Tuning a nanobody against a PucR family transcriptional regulator

The starting design is a 126-residue nanobody that lies across a largely helical face of its target, a PucR family transcriptional regulator from Actinomycetes. Every structure and every effect on binding described here comes from computation, not experiment.

Target sequence: MTSVRAGEITSHVALLAGVPDDVRRGFAAQVLGPVLDHDARSGTGLLETLEVFLDESGSWNRTAARLHLHVNTVRYRIGRVAELTGRDPSSFTDRVDLYLALRSR

Starting nanobody: QVQLQESGGGLVQPGSSLRLSCAASGFKSSLPEMHWVRQAPGKGPEWVSIIMLNGLFINYATSVKGRFSISRDNPSKTLYLQMNSLRPEDSAVYYCARGSVEMEDDEITHVHIEYRGQGTQVTVSS

Backbone model:
Amino acid sequence: MTSVRAGEITSHVALLAGVPDDVRRGFAAQVLGPVLDHDARSGTGLLETLEVFLDESGSWNRTAARLHLHVNTVRYRIGRVAELTGRDPSSFTDRVDLYLALRSR
Amino acid sequence: QVQLQESGGGLVQPGSSLRLSCAASGFKSSLPEMHWVRQAPGKGPEWVSIIMLNGLFINYATSVKGRFSISRDNPSKTLYLQMNSLRPEDSAVYYCARGSVEMEDDEITHVHIEYRGQGTQVTVSS
């Protein structure tokens, strides 16, 4: 008789899937809530800019190119995200926190 | 709650330098977006400069670019404006301010000011 095998937890996706839903959503709300609130008021697209920035491994130029924005606009938007979340975009561990918050939504 | 206190103004001759300080407290963020604005008698407010974080984004009004430098000291929560090569047209009350901007491409198209201090007077005259 083979028992149902728990999935091998070897990725952030699998790890997050094991976190209770209310904890995961609470983490995302604490970290990203201010960004979501800002975007709802202004329509600026801070969340999209953050997602592309993280996907481009923190590259200013590749982010600007993908979004069809000037690099200084990307810098301003990411600076606004940093202020709203209290995370430093030049810090790898802070980028990990932001990425995990995005995946915890 | 938020408190902003400017200092460092004075009466100086053209070509002089001054360094303005702004003590900032009561912000939820440790590195809030900050601005300098100025207002001359009988004129509307004029935006001067912005700083974000430790200088990730800095910009200046064209009228002061190359002469003024914005900076901050994070441990003391103090914002600075170094003003060099001062001119009579720089005479104004200078305010530090909490605000935000709207950007199109590389240009600031609008500045929103939420809070400002009481200001410090700068007078440049012979």

Residues are numbered sequentially along each chain, not by an antibody scheme. The target's Y76 is the hub, surrounded by all three binding loops: E33 from CDR1, I50, M52 and F57 from CDR2, and V101 and M103 from CDR3. Further out, the binder's L56 rests on target W60, and its D106 on target H70 and N72. Binder E33 forms a salt bridge with target R80, and binder R98 with target E83, though each also lies near a like charge. Each mutant is made from the incumbent, the best design so far, and judged against it. All changes are in the binder.

1. Is binding to the target enhanced by M52V+L56V+V101W? No, it is predicted to be greatly diminished. In the incumbent, M52 lies along target Y76, G79 and R80, L56 meets target W60, and V101 sits against target Y76. The mutant has no reliable placement. Shortening the CDR2 side chains may leave gaps while tryptophan crowds the hub, but these effects cannot be separated.

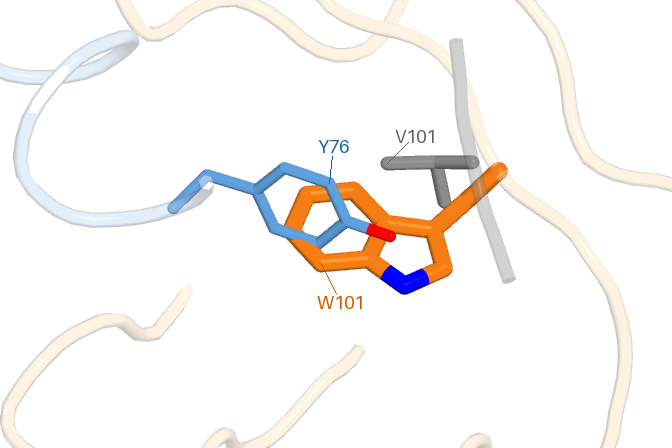
V101W beside target Y76, with the mutant laid onto the earlier pose; in close-ups, old side chains are gray, new ones orange and target residues blue. In every panel, a dashed line is a polar contact in that particular model; the text counts only contacts that most of the models share.

2. After R98H+D105S, how well does this nanobody bind? Probably about as well as before, by prediction. In CDR3, H98 gives up the salt bridge to target E83 but also escapes the repulsion from target R80, which may even out. S105 keeps a backbone hydrogen bond to target T73 and adds a hydrogen bond to target H70, while binder M103 slips off T73. The starting design stays.

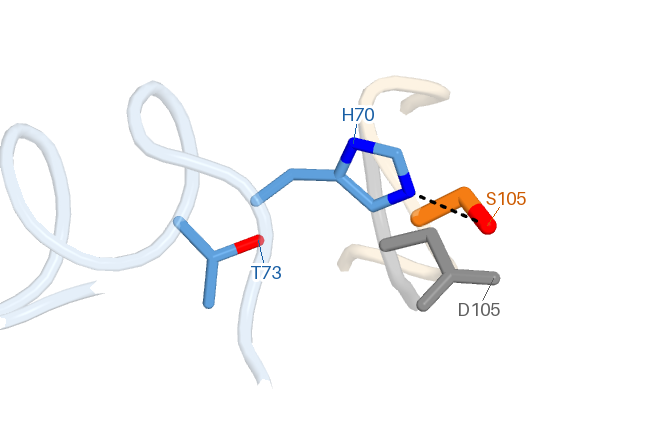
D105S with target H70 and T73.

3. Would R98S+G99L+V101A be a step backward? Yes, modelled binding worsens sharply. These CDR3 changes remove the arginine paired with target E83, trim the valine lying on target Y76, and put leucine in place of a glycine that had no lasting contact. No dependable complex emerges, so lost packing and an altered loop shape are only possible explanations.

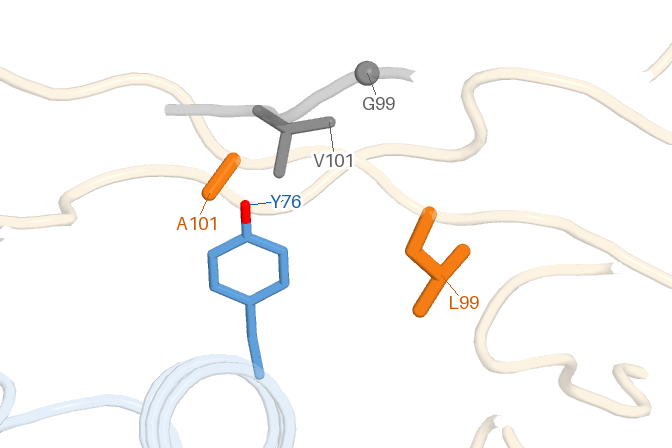
V101A and G99L with target Y76.

4. Would N54F+F57Y be a stronger or a weaker candidate? Stronger, the prediction suggests, and it becomes the incumbent. In CDR2, N54 had no stable partner, whereas F54 lies against target A82, R87 and D88, where a helix gives way to a loop. Y57 keeps target N72 and Y76 and adds R75. Binder L56 gains contacts with target R75 and G79, although binder I50 leaves Y76 and M103 leaves target T73. A ring covering previously unused surface is a plausible source of the gain, but the changes arrive together.

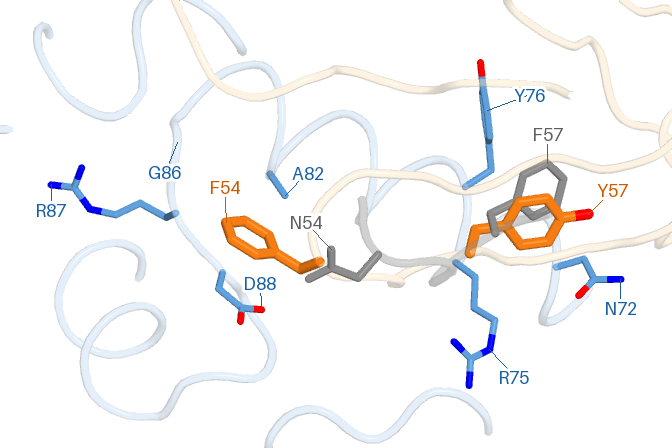
F57Y and N54F with target N72, R75, Y76, A82, R87 and D88.

5. How, does L56Q+D105T change binding? It leaves predicted binding about as is. In CDR2, Q56 preserves leucine's contacts with target W60, R75 and G79 and also reaches P89. In CDR3, T105 trades a faint touch on target H70 for a backbone hydrogen bond to target T73. Both substitutions appear tolerated, but neither is carried forward.

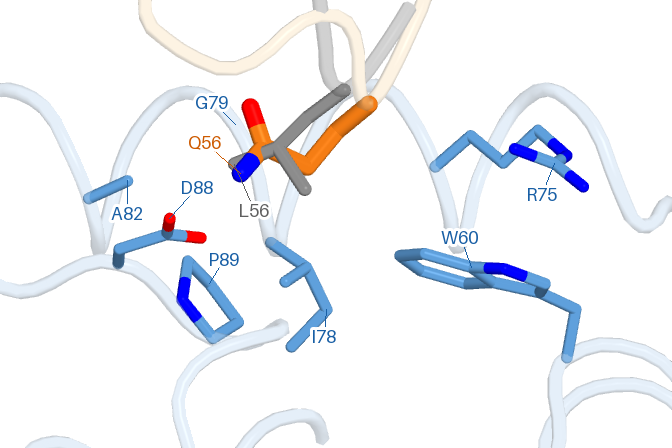
L56Q among target W60, R75, G79 and P89.

6. Does F54N+L56Y enhance binding? No, computed binding is diminished. Y56 spreads further than leucine, adding target I78, A82, P89 and S90 and hydrogen bonding to target D88 and S90. Meanwhile N54 only grazes D88, abandoning the patch that phenylalanine covered. Either the tyrosine cannot repay that loss or it has a cost of its own; a longer list of contacts is no guarantee.

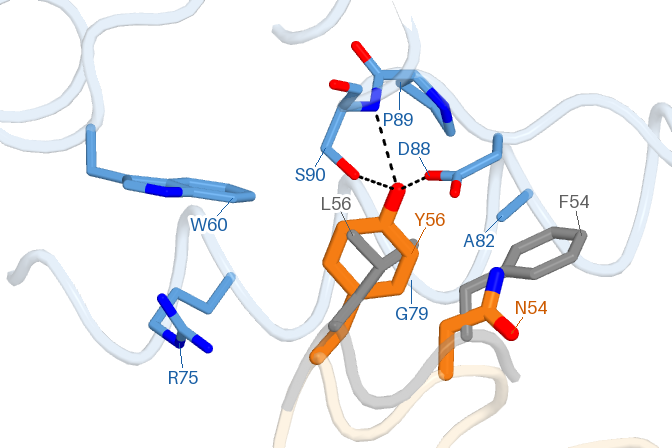
L56Y and F54N with target W60, A82, D88, P89 and S90.

7. After P32F+E33G+Y57F, how well does the nanobody bind? It is expected to bind far less well. In CDR1, P32 only brushed target E83, but E33 engaged target Y76, R80 and E83. The mutant finds no convincing position. Since phenylalanine at 57 already served in the starting design, suspicion falls on CDR1, where removing a proline and adding a glycine could loosen the loop.

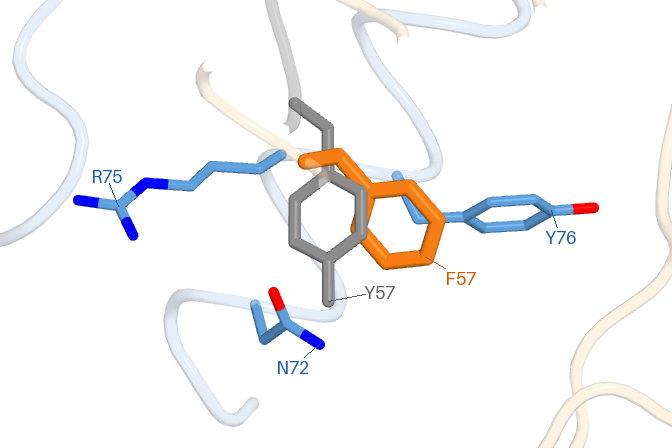
Y57F with target N72, R75 and Y76.

8. Would E33S+M103F be a step backward? No, it is a predicted step forward, and both changes are kept. S33 in CDR1 surrenders glutamate's contacts with target Y76 and R80 but adds a hydrogen bond to target E83, for which a small neutral side chain may be an easier neighbor. In CDR3, F103 lies on target T73 and Y76, where methionine met N72 and Y76, bringing an aromatic partner to the hub. Binder G55 also gains a backbone hydrogen bond to target R75, and L56 reaches target I78. Either change could be responsible.

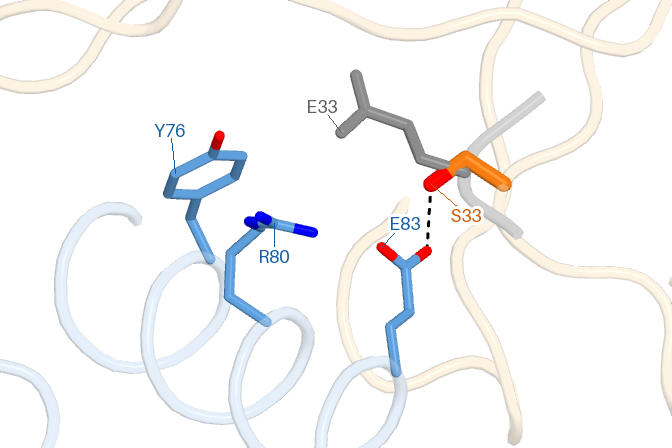
E33S with target Y76, R80 and E83.

9. Does Y57F+V101I+E104I make a stronger or a weaker candidate? Stronger, as modelled, so it takes over as incumbent. F57 holds target N72, R75 and Y76 without tyrosine's hydroxyl. In CDR3, I101 rests on Y76 as valine did, and position 104 has no steady partner before or after. Binder F103 picks up target N72. Isoleucine may fit the hub more snugly, but such similar contacts explain little of the gain.

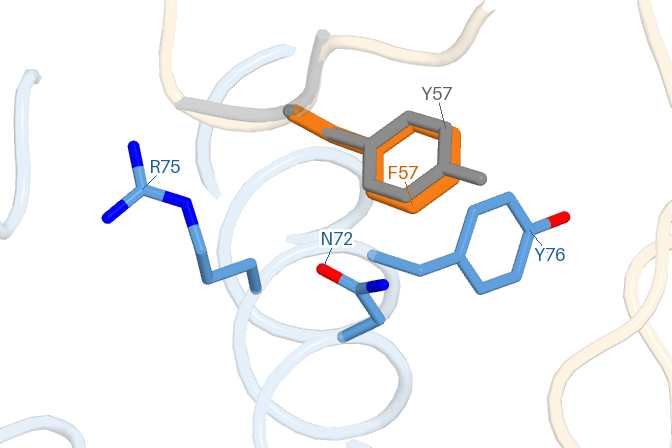
Y57F beside target N72, R75 and Y76.

10. What does M52W+D106S do to binding? It severely erodes predicted binding. M52 in CDR2 lay along target Y76, G79, R80 and E83, and D106 in CDR3 leaned on target H70; the mutant yields no trustworthy arrangement. Flexible methionine can follow the helix surface over a glycine, where a rigid tryptophan may not fit, though the change at 106 could also contribute.

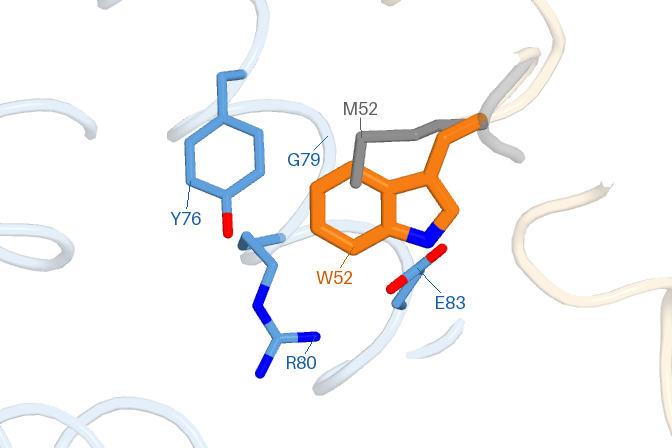
M52W with target Y76, G79, R80 and E83, the mutant laid onto the earlier pose.

11. Is binding enhanced by S33D+L56I+F103S? No, it is computed to fall steeply. D33 restores a salt bridge to target R80 but puts a negative charge beside target E83. I56 keeps leucine's contacts and adds target P89, while S103 loses the ring's hold on target N72, T73 and Y76. Binder M52 and G55 also lose their contacts with target E83 and R75, respectively. The missing ring and the repulsion are the likeliest costs.

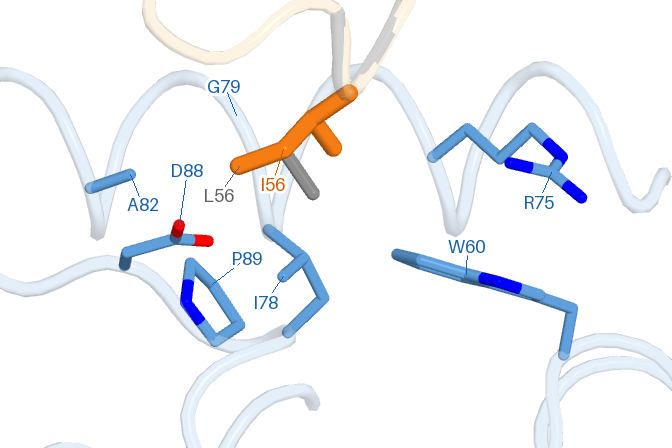
L56I among target W60, R75, I78, G79 and P89.

12. After L53A+F54G, how well does the nanobody bind? Much less well, according to the prediction. In CDR2, L53 rested on target E83, whereas A53 merely skims target A82. G54 has no side chain to cover target A82, R87 and D88, and binder F57 loses target N72. As in mutant 6, removing the ring at 54 accompanies a decline, again alongside another change.

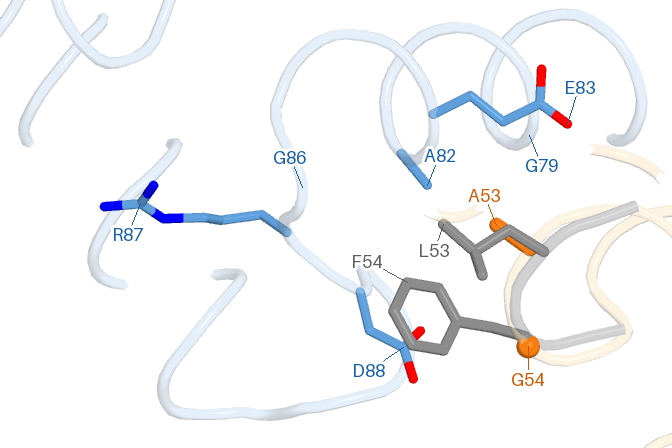
F54G and L53A with target A82, E83, R87 and D88.

13. Would F54L+L56V+F103S set the design back? Yes, predicted binding worsens greatly. Three packing side chains shrink at once: F54 on target A82, R87 and D88, L56 on target W60, I78 and G79, and F103 on target N72, T73 and Y76. The mutant cannot be placed with confidence, perhaps because too much nonpolar contact disappears across the interface.

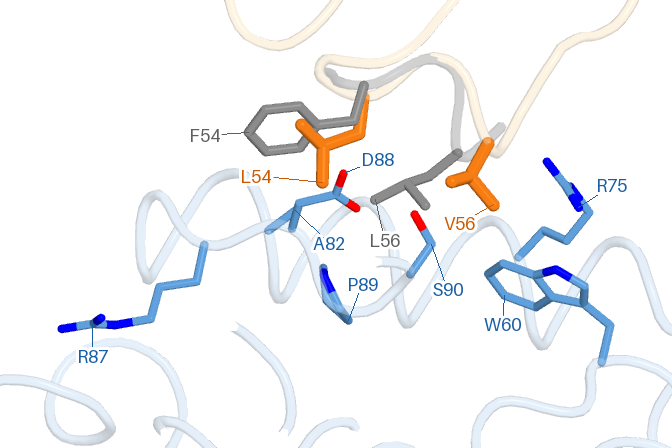
L56V and F54L with target W60, R75, A82, R87 and D88, the mutant laid onto the earlier pose.

14. Would M52Y+I101Y+D106L be a stronger or a weaker candidate? Far weaker, it seems from the modelling. M52 and I101 both lay against target Y76, and D106 against target H70. No clear binding position survives. Two added rings could overcrowd the hub, echoing the bulky changes in mutants 1 and 10, although leucine at 106 may share the blame.

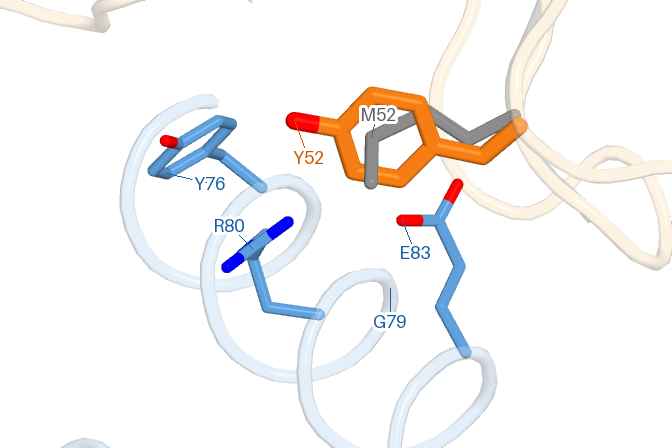
M52Y with target Y76, G79, R80 and E83.

15. How does S29F+L53A+E114D change binding? It boosts predicted binding, and this mutant becomes the incumbent. Neither position 29 in CDR1 nor 114 in CDR3 holds the target before or after. A53 swaps leucine's packing on target E83 for glancing contact with A82 and E83. Binder L31 now meets target G86, while M52 leaves E83. These contacts do not readily explain the gain. Still, L53A is acceptable here, which points to F54G as the main problem in mutant 12.

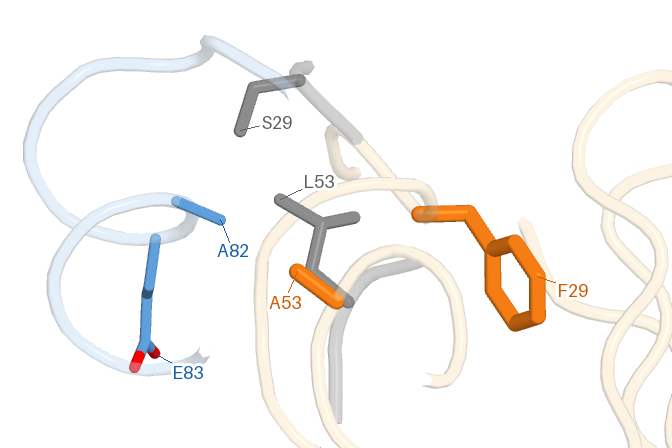
L53A and S29F with target A82 and E83.

16. Does P32Y+F54Y+D106L enhance binding? No, expected binding is heavily diminished. Y32 in CDR1 grazes target E83 just as proline did, and Y54 keeps its patch while adding a hydrogen bond to the backbone of target G86. But L106 leaves target H70 for T44, L46 and R77, and the nanobody shifts, separating I101 from target Y76 and F103 from target N72. The leucine may draw CDR3 toward another surface at the hub's expense.

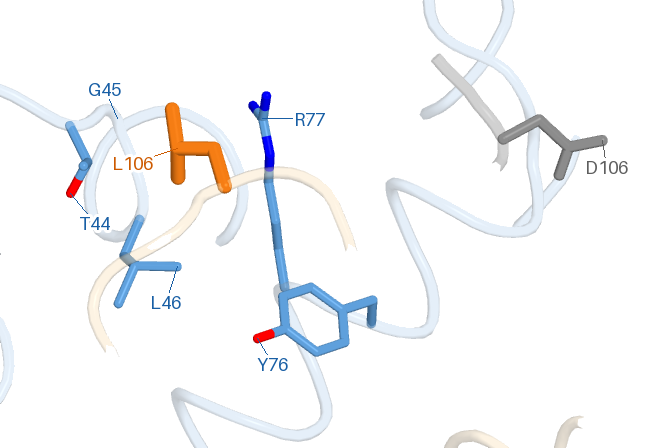
D106L with target T44, L46, Y76 and R77, the old binder laid onto the new pose.

17. After S33E+F54N+I101V, how well does the nanobody bind? Far less well, the calculation indicates. All three positions revert to their starting residues, and no credible complex results. In the incumbent, S33 only brushed target E83, F54 covered target A82, R87 and D88, and I101 held target Y76 through packing and a backbone hydrogen bond. Losing the ring and returning an acid near E83 would fit earlier declines, but neither is isolated.

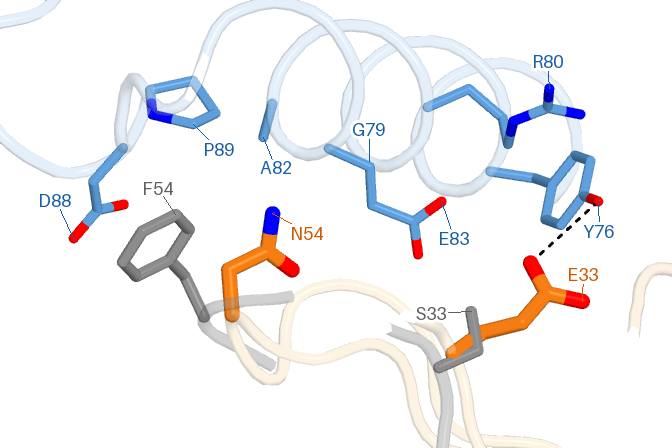
F54N and S33E with target Y76, R80, A82, E83 and D88.

The best design overall is mutant 15, predicted to bind far better than the start. It carries S29F+E33S+L53A+N54F+V101I+M103F+E104I+E114D, and its interface is modelled with confidence.

Final nanobody: QVQLQESGGGLVQPGSSLRLSCAASGFKFSLPSMHWVRQAPGKGPEWVSIIMAFGLFINYATSVKGRFSISRDNPSKTLYLQMNSLRPEDSAVYYCARGSIEFIDDEITHVHIDYRGQGTQVTVSS

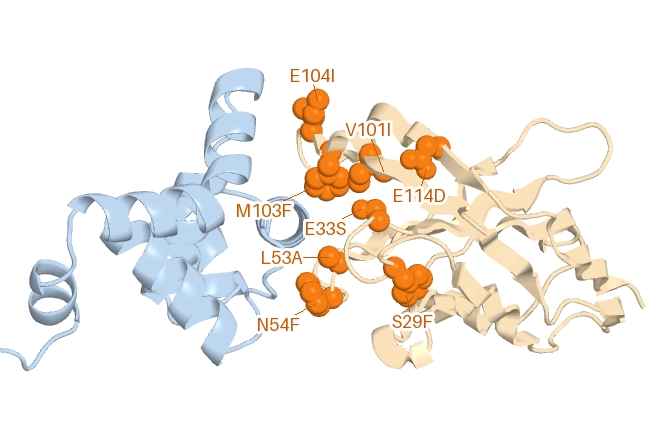
The whole final complex, with the target pale blue, the binder pale orange and side chains that differ from the start as orange spheres.

What does this target want from a binder? The predictions favor close, mostly nonpolar packing around its Y76, supplied by a flexible methionine at binder position 52, an aromatic ring at 57, isoleucine at 101 and phenylalanine at 103. They also favor extending that surface, with phenylalanine at 54 over target A82, R87 and D88, and leucine at 56 against target W60, I78 and G79, though glutamine seems tolerated there. At the edges, the favored design has a small neutral serine at 33 near target E83 and keeps aspartate at 106 against target H70.

The predictions disfavor mutants that put large rings at 52 or 101, remove the ring at 54 or 103, return an acid to 33, or replace D106. Because every mutant combines changes, these preferences are inferences from recurring patterns. Across them, an extra hydrogen bond or salt bridge does not appear to make up for lost packing.